# Antibody recognition of a DUF2493 protein surface

The antibody Fv covers a patch of helices and loops on a DUF2493 domain-containing protein from unclassified Candidatus Pelagibacter. Lysines and arginines lie there among nonpolar side chains and exposed backbone.

Target sequence: MKIAVVGSRRYENKKKIKDFIFKIKQKYGERTIIVSGGCKTGADKYAKKYALELGLQYEEYPPFHEVHNLYCVLPESRYDKPFSMRNFFVRNKIIASACDFVAGFVPEGVEAKGTMNCISYAKKMKKNHIIIS

Starting design: VH: DVQLQESGPSLVKPSQTLSLTCSVTGDSLSSPYWSWIRKFPGNRLEYMGYVSYDGSTYYNPSLKSRISITRDTSKNQYYLDLNSVTTEDTATYYCANIQLDYWGQGTLVTVSA VL: DIVLTQSPATLSVTPGNSVSLSCRASQSVDIEIHWYQQKSHESPRLLIKYTLIRESGIPSRFSGSGSGTDFTLSINSVETEDFGMYFCQQTLNDLYTFGGGTKLEIK

Predicted starting complex, target first:
Amino acid sequence: MKIAVVGSRRYENKKKIKDFIFKIKQKYGERTIIVSGGCKTGADKYAKKYALELGLQYEEYPPFHEVHNLYCVLPESRYDKPFSMRNFFVRNKIIASACDFVAGFVPEGVEAKGTMNCISYAKKMKKNHIIIS
Amino acid sequence: DVQLQESGPSLVKPSQTLSLTCSVTGDSLSSPYWSWIRKFPGNRLEYMGYVSYDGSTYYNPSLKSRISITRDTSKNQYYLDLNSVTTEDTATYYCANIQLDYWGQGTLVTVSA
Amino acid sequence: DIVLTQSPATLSVTPGNSVSLSCRASQSVDIEIHWYQQKSHESPRLLIKYTLIRESGIPSRFSGSGSGTDFTLSINSVETEDFGMYFCQQTLNDLYTFGGGTKLEIK
């Protein structure tokens, strides 16, 4: 089972992310893979932190203009490309396609366009998704 | 994991209705969408359509007047009906999930007088 | 309908060599190309989804590339179990379409 945990770079409610990942571990077991976009702040940061702390597998899909790291599923040759805003959208489509479920974490009253873009791909792909505030 | 198995007749006469059943195990039909695909002689694959968990359907426009895909969630089964068949409908028929990562084994249906 | 044209129709290769299989779309499909292998008397097996993502259990010698209209499945160091038919498929809309296939055979 692969679960995407995505969200706003301004999402700071780490307890909600931890509680969600804990519930996922309880429901689907320790072989569950948590997937994020690799952002160093907000929801992605907490997804990485709590997935590893709870002993779950963790994978990343950063945009292709970022540097490859040991959590990346795709090969190093795909990364370190010229910057493009399109790389964020391609990355979000890849996350939605790779996962069985997409959970988006969005602060109250914030328009999280990147997170909602990932959710919109999951909807189009007819995959399960949820938005958590 | 999900397992899918096609069942139904292997021979159908022209002008009759081809009716197939897909039995799903390892998951419930509360999963979102389930598909039918066929492979003609000569290795041409054709997507036929899907049924969703709520009974909504999508049909390939080339088949829309002849095709019906339905489901019975109490039996974990979904069905293909293809009306008014001709010899050109001879193919191996597969059921699969919407992502096409789980396929049945396929069943050859021959349309012949 | 989005037409997918695969080339070559047949590709003969000695095991250990690398090959590339082409899929060309009649219009842009963004990254929504998926690759399947089908051996005799078997169901299609998903190899690569969304151009890039290798399905679980697929060997790393399989990889995909491309975007828009031109897509490639690469098999590095072909093994004897790799021989069979290969199909590309698109999901840009609900009318999924498949390429005509490339037969990979021993040289």
């Amino acid at each position: 089972m692969k679960i995407a945990v995505v969200g706003s770079r301004r999402y700071e409610n780490k307890k909600k992310i931890k509680d969600f990942i804990f519930k996922i571990k309880q429901k689907y077991g320790e072989r569950t893979i948590i997937v994020s976009g690799g952002c160093k702040t907000g929801a992605d940061k907490y997804a990485k932190k709590y997935a590893l702390e709870l002993g779950l597998q963790y994978e990343e899909y950063p945009p292709f203009h970022e540097v490859h790291n040991l959590y990346c599923v795709l090969p190093e040759s795909r990364y370190d490309k010229p910057f493009s805003m399109r790389n964020f959208f391609v990355r979000n489509k890849i996350i939605a396609s790779a996962c069985d479920f997409v959970a988006g974490f969005v602060p109250e009253g914030v328009e999280a366009k990147g997170t909602m873009n990932c959710i919109s791909y999951a909807k189009k792909m007819k995959k399960n998704h949820i938005i958590i505030s | 994991d999900v397992q899918l198995q096609e069942s139904g007749p292997s021979l159908v006469k022209p002008s009759q209705t081809l009716s197939l059943t897909c039995s799903v195990t390892g998951d419930s039909l509360s999963s979102p969408y389930w598909s039918w695909i066929r492979k003609f002689p000569g290795n041409r694959l054709e997507y036929m359509g899907y049924v969703s968990y709520d009974g909504s359907t999508y049909y390939n426009p080339s088949l829309k007047s002849r095709i019906s895909i339905t489901r019975d969630t109490s039996k974990n089964q979904y069905y293909l009906d293809l009306n008014s068949v001709t010899t050109e409908d001879t193919a191996t028929y597969y059921c699969a999930n919407i992502q096409l990562d789980y396929w049945g084994q396929g069943t050859l249906v021959t349309v012949s007088a | 309908d989005i037409v997918l044209t695969q080339s070559p129709a047949t590709l003969s290769v000695t095991p250990g060599n690398s090959v590339s299989l082409s899929c060309r779309a009649s219009q842009s499909v963004d990254i929504e190309i998926h690759w399947y292998q089908q051996k005799s008397h078997e169901s299609p097996r998903l190899l690569i989804k969304y151009t890039l993502i290798r399905e679980s259990g697929i060997p790393s010698r399989f990889s995909g590339s491309g975007s828009g209209t031109d897509f490639t499945l690469s098999i590095n160091s072909v093994e004897t179990e790799d021989f069979g038919m290969y199909f590309c498929q698109q999901t840009l809309n609900d009318l999924y379409t498949f390429g005509g296939g490339t037969k990979l055979e021993i040289k």

All structures and changes in binding described here are predictions, not measurements. Numbering is sequential along each chain rather than by antibody convention. Binder residues are marked VH or VL, and the others belong to the target.

## 1. VL Lys49Val

The framework substitution VL Lys49Val is predicted to be severely damaging. The lysine hydrogen-bonds to the backbone of Ser97, despite the like charge of nearby Lys127. Valine cannot supply that bond, which may explain why no reliable complex emerges.

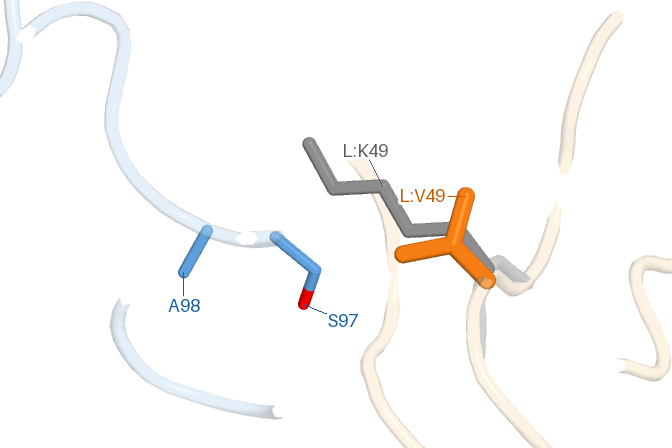
VL Lys49Val overlaid on the earlier pose, with the old side chain gray, the new one orange, and target Ser97 and Ala98 blue. The close-ups each come from a single predicted structure, whose polar contacts are dashed; the discussion ignores those that don't recur across predictions.

## 2. VL Ile31Gly + VL Asp94Trp

VL Ile31Gly + VL Asp94Trp ranks far below the start. Glycine removes CDR-L1 packing against Lys93 and Ile94, while tryptophan removes a CDR-L3 salt bridge to Lys126. The variant cannot be placed with confidence, and either loss could be responsible.

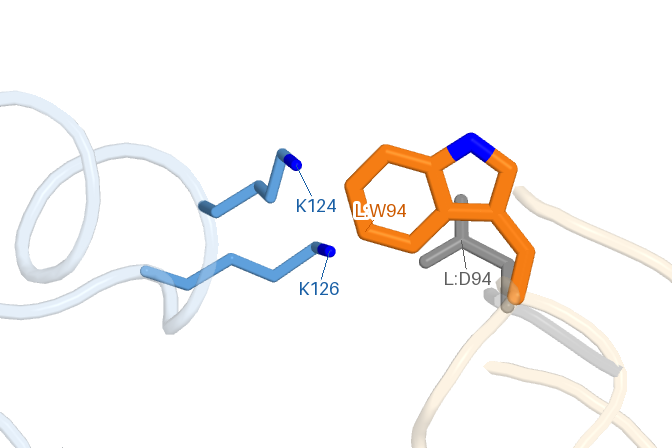
VL Asp94Trp overlaid on the earlier pose, beside Lys124 and Lys126.

## 3. VH Ile98Val + VL Lys49Gly

The calculation strongly disfavors VH Ile98Val + VL Lys49Gly. One change shortens a CDR-H3 side chain resting on Lys126, and the other again removes the hydrogen-bond donor to Ser97. No dependable pose results, and the start remains the running best.

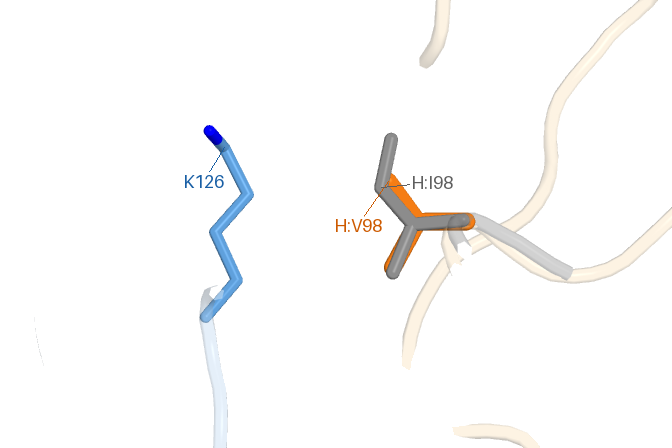
VH Ile98Val overlaid on the earlier pose, beside Lys126.

## 4. VH Tyr53Gln + VL Tyr50His

VH Tyr53Gln + VL Tyr50His is predicted to improve binding and becomes the running best. In CDR-L2, histidine keeps tyrosine's packing against Lys93, Ser97 and Met125 and adds a hydrogen bond to Ser97. VL Ile53 also reaches Ser97, while VL Leu52 leaves Leu74. VH position 53 makes no lasting contact in either form, so the new bond is a plausible, though unisolated, cause.

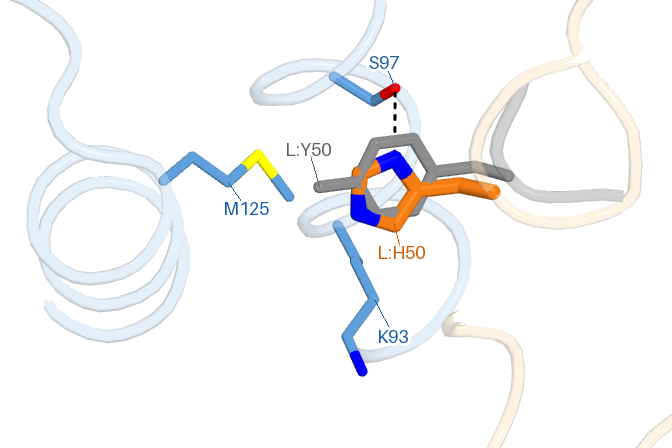
VL Tyr50His with Lys93, Ser97 and Met125.

## 5. VH Gln99Tyr

VH Gln99Tyr, in CDR-H3, is predicted to diminish binding sharply. Tyrosine still lies against Lys127, but hydrogen-bonds to the backbone of Lys126 instead of Met125. VH Leu29 loses Met1 and VH Ser31 loses Lys126, suggesting that the bulky ring displaces CDR-H1.

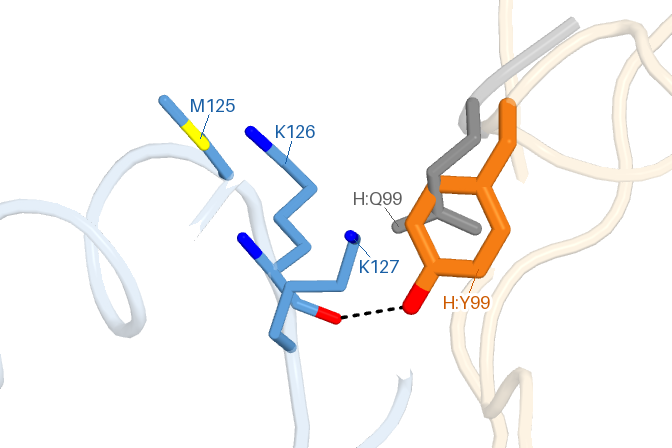
VH Gln99Tyr with Met125, Lys126 and Lys127.

## 6. VH Ile98Val + VL Leu92Ile

VH Ile98Val + VL Leu92Ile ranks higher and is carried forward. Valine still touches Lys126, and the backbone at VL position 92 still bonds to Lys124. VH Gln99 trades packing against Lys127 for a hydrogen bond to the Lys126 backbone, perhaps reflecting a better seating of CDR-H3. Neither substitution can be credited alone, but the result points to VL Lys49Gly as the likelier problem in step 3.

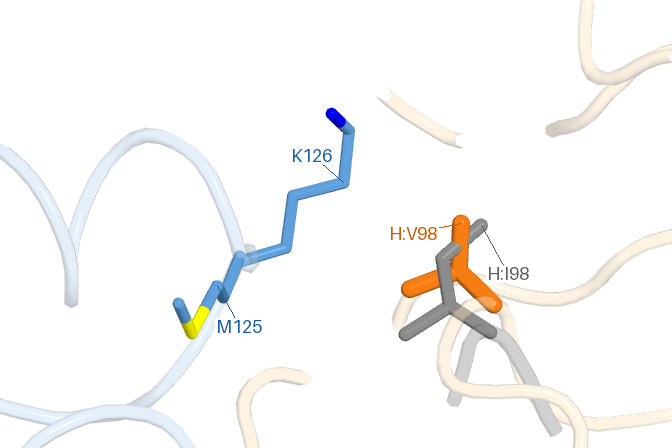
VH Ile98Val with Met125 and Lys126.

## 7. VL Ile53Trp + VL Ile92Trp

VL Ile53Trp + VL Ile92Trp is predicted to impair binding greatly. VL Trp53 adds contacts with Tyr61 and Val73 and a hydrogen bond to Ser97, while VL Trp92 leans on Lys124. However, VH Ser31 loses Lys126, and VL Glu32 no longer packs against Lys93. The large rings seem to gain local contact at the expense of the wider fit.

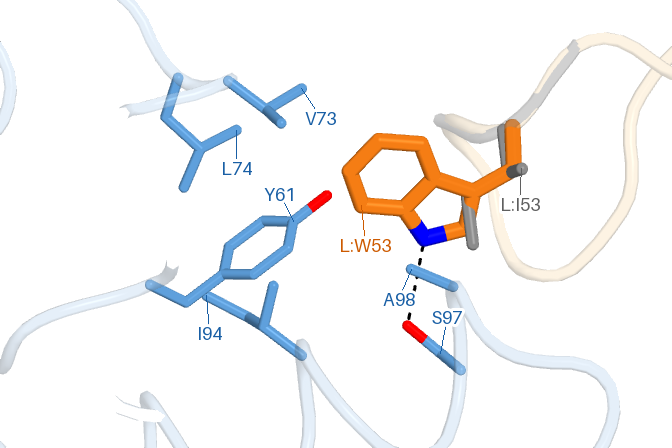
VL Ile53Trp near Tyr61, Val73, Ile94 and Ser97, with the old binder overlaid on the new pose.

## 8. VH Tyr33Trp + VL Asp30Trp

With VH Tyr33Trp + VL Asp30Trp, the design ranks far lower. VH Trp33 preserves contact with Lys126. VL Trp30 spreads over Phe89, Val90, Lys93 and Tyr121 but forfeits the salt bridges to Arg86 and Lys93. Nonpolar contact is probably a poor replacement for charge pairing here.

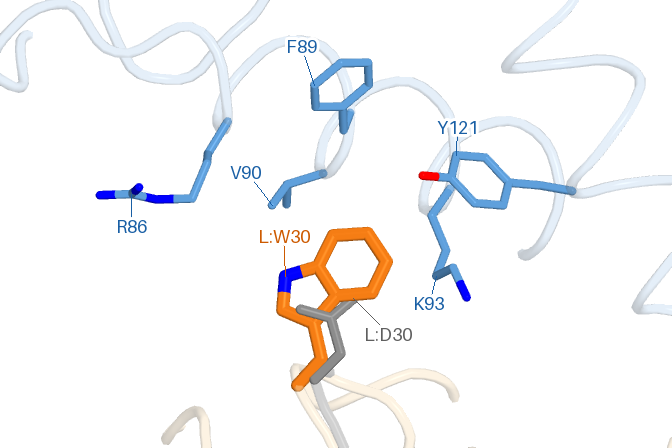
VL Asp30Trp with Arg86, Phe89, Val90, Lys93 and Tyr121.

## 9. VL Asp30Glu + VL Thr91Leu

VL Asp30Glu + VL Thr91Leu is heavily disfavored by the calculation. Glutamate lengthens the acid that pairs with Arg86 and Lys93, while leucine enlarges a CDR-L3 residue that only grazes Lys124. With no trustworthy pose, the contacts cannot reveal which matters.

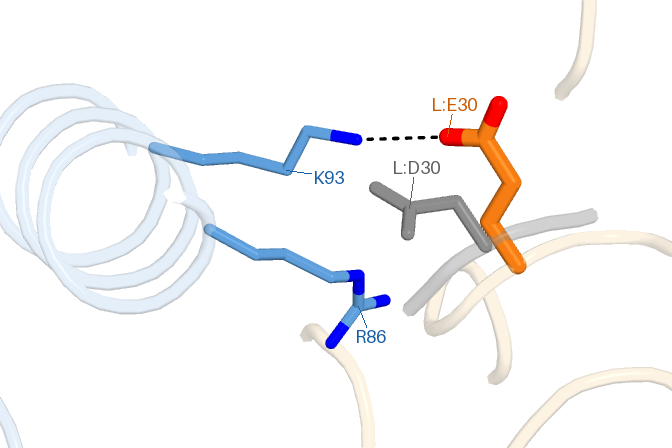
VL Asp30Glu with Arg86 and Lys93.

## 10. VH Leu29Tyr + VL Thr91Asn

A large loss of binding is predicted for VH Leu29Tyr + VL Thr91Asn. In CDR-H1, tyrosine keeps the backbone hydrogen bond to Asn128 but loses leucine's packing against Met1, Tyr28 and Asp100. Asparagine makes no persistent contact. VL Glu32 also loses its salt bridge to Lys124 and VL His50 leaves Lys93, suggesting a disturbance across both chains.

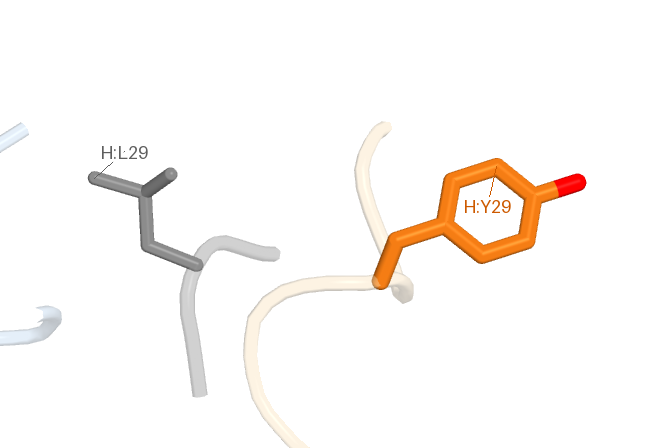
VH Leu29Tyr, with the old binder overlaid on the new pose and no target residue close enough to draw.

## 11. VL Glu32Tyr

VL Glu32Tyr, in CDR-L1, is predicted to be highly damaging. Glutamate forms salt bridges with Lys93 and Lys124, whereas tyrosine rests against Lys124 and Met125. VL His50 loses Lys93 and VL Leu52 loses Phe64, so the acid may help position CDR-L2 as well.

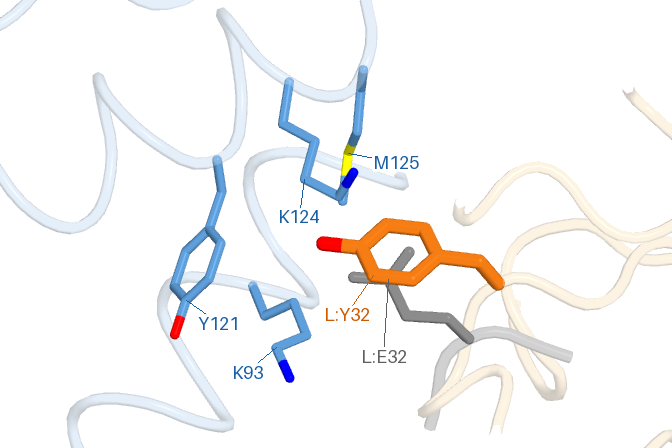
VL Glu32Tyr with Lys93, Tyr121, Lys124 and Met125.

## 12. VL Glu32Met + VL Thr91Glu

VL Glu32Met + VL Thr91Glu ranks far below the running best. Methionine touches Met125 but cannot pair with the lysines, and the new glutamate merely brushes Met125. An acid at VL position 91 apparently cannot stand in for the one removed.

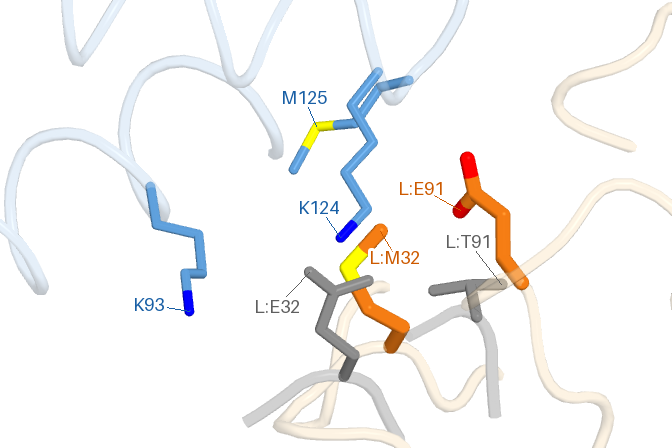
VL Glu32Met + VL Thr91Glu with Lys93, Lys124 and Met125.

## 13. VL Glu32Asp

VL Glu32Asp is predicted to boost binding and gives the new running best. Aspartate keeps the packing and salt bridge with Lys93 but gives up the bridge to Lys124. The contacts alone do not explain the gain, although a shorter acid may sacrifice less flexibility on pairing. Read with steps 11 and 12, this suggests that Lys93 is the important partner.

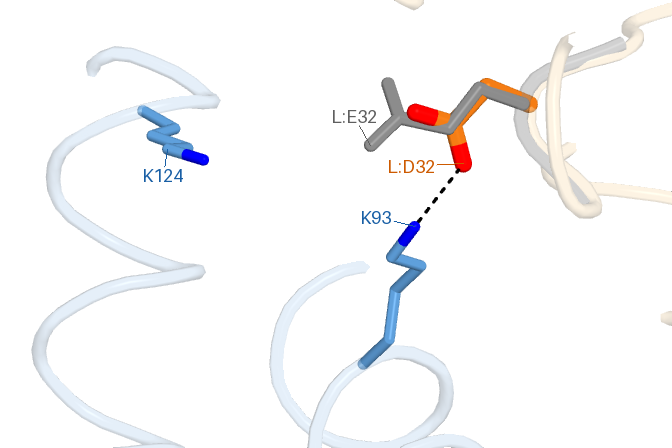
VL Glu32Asp with Lys93 and Lys124.

## 14. VH Gln99Tyr + VL His50Tyr

The calculation places VH Gln99Tyr + VL His50Tyr far lower. Restoring the VL tyrosine removes the hydrogen bond to Ser97, and the VH tyrosine again gives up the Met125 backbone. VH Leu29 loses Met1, Tyr28 and Asp100, echoing the CDR-H1 disruption of step 5.

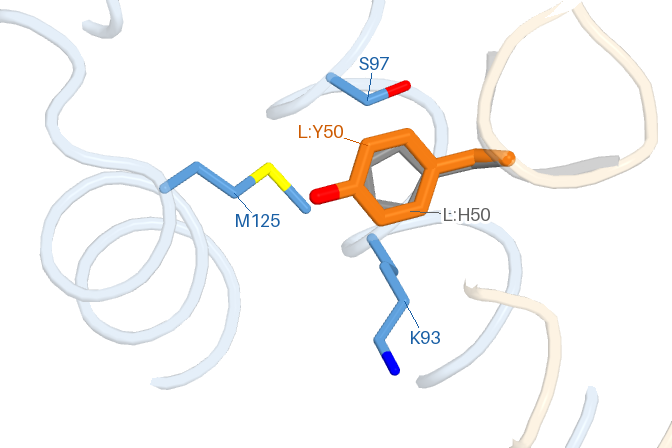
VL His50Tyr with Lys93, Ser97 and Met125.

## 15. VH Leu29Tyr

VH Leu29Tyr alone is predicted to be tolerated, ranking about level with the running best, and is not kept. Tyrosine retains leucine's contacts with Met1, Tyr28, Asp100 and Asn128, though not Phe101. This casts suspicion on VL Thr91Asn in step 10, although the backgrounds differ at VL position 32.

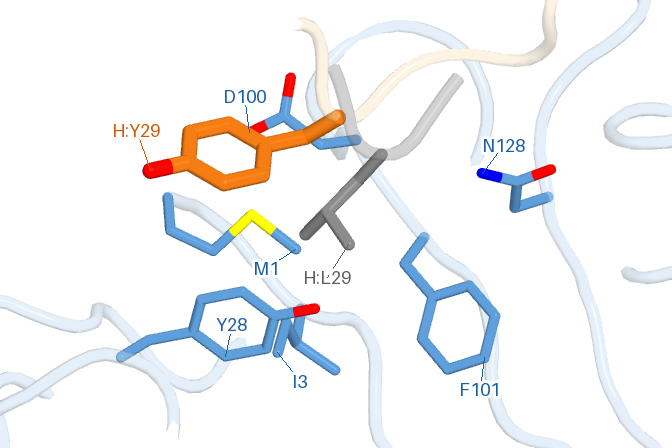
VH Leu29Tyr with Met1, Tyr28, Asp100, Phe101 and Asn128.

## 16. VH Tyr33Asp + VL Ile31Asp

VH Tyr33Asp + VL Ile31Asp is predicted to impair binding severely. The original side chains lie against Lys126 and Lys93, respectively, and the variant finds no convincing pose. Both lysines already have acidic partners, so their hydrocarbon stems may be better served by packing than by more charge.

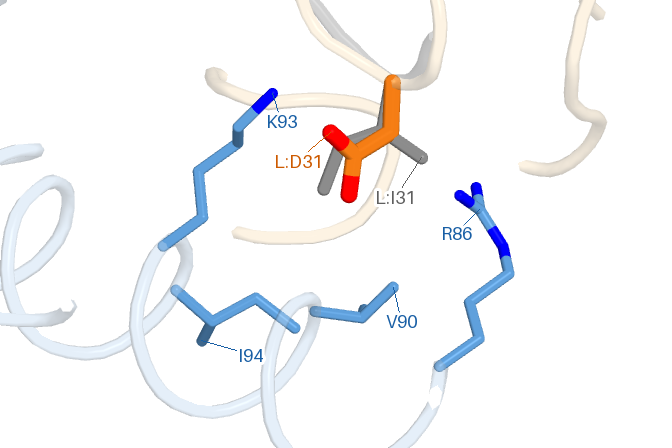
VL Ile31Asp overlaid on the earlier pose, near Arg86, Val90, Lys93 and Ile94.

## What the target wants from a binder

The best design comes from step 13 and ranks far above the start, with a confidently predicted interface. It carries VH Tyr53Gln + VH Ile98Val + VL Glu32Asp + VL Tyr50His + VL Leu92Ile.

Final design: VH: DVQLQESGPSLVKPSQTLSLTCSVTGDSLSSPYWSWIRKFPGNRLEYMGYVSQDGSTYYNPSLKSRISITRDTSKNQYYLDLNSVTTEDTATYYCANVQLDYWGQGTLVTVSA VL: DIVLTQSPATLSVTPGNSVSLSCRASQSVDIDIHWYQQKSHESPRLLIKHTLIRESGIPSRFSGSGSGTDFTLSINSVETEDFGMYFCQQTINDLYTFGGGTKLEIK

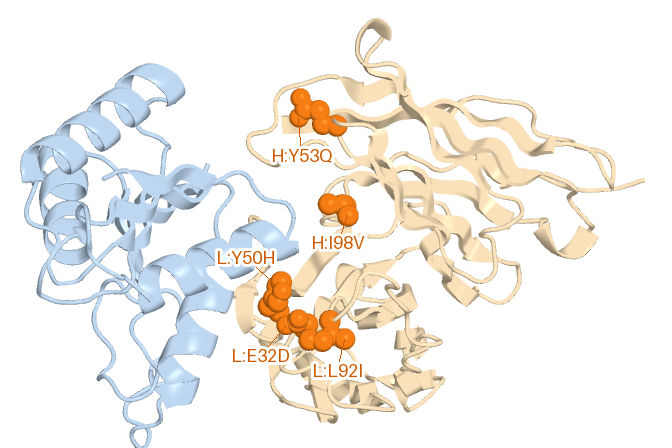
The final complex, with the target pale blue, the binder pale orange and side chains that differ from the start as orange spheres.

The predictions favor short, well-placed acids: VL Asp30 facing Arg86 and Lys93, VL Asp32 facing Lys93, and VL Asp94 facing Lys126. Around these pairs they favor aliphatic or aromatic packing, with VL Ile31 against Lys93 and VH Tyr33, VH Tyr50 and VH Val98 against Lys126. Hydrogen-bonding side chains are preferred opposite Ser97 (VL Lys49 and VL His50) and the backbone of Met125 and Lys126 (VH Gln99). VL Leu52 and VL Ile53 add nonpolar contact, and VH position 29 accepts leucine or tyrosine.

The predictions disfavor removing those acids or VL Lys49, and placing tyrosine at VH position 99. On the less certain evidence of paired substitutions, they also argue against interface tryptophans, acids in place of packing residues, and changes to VL Thr91.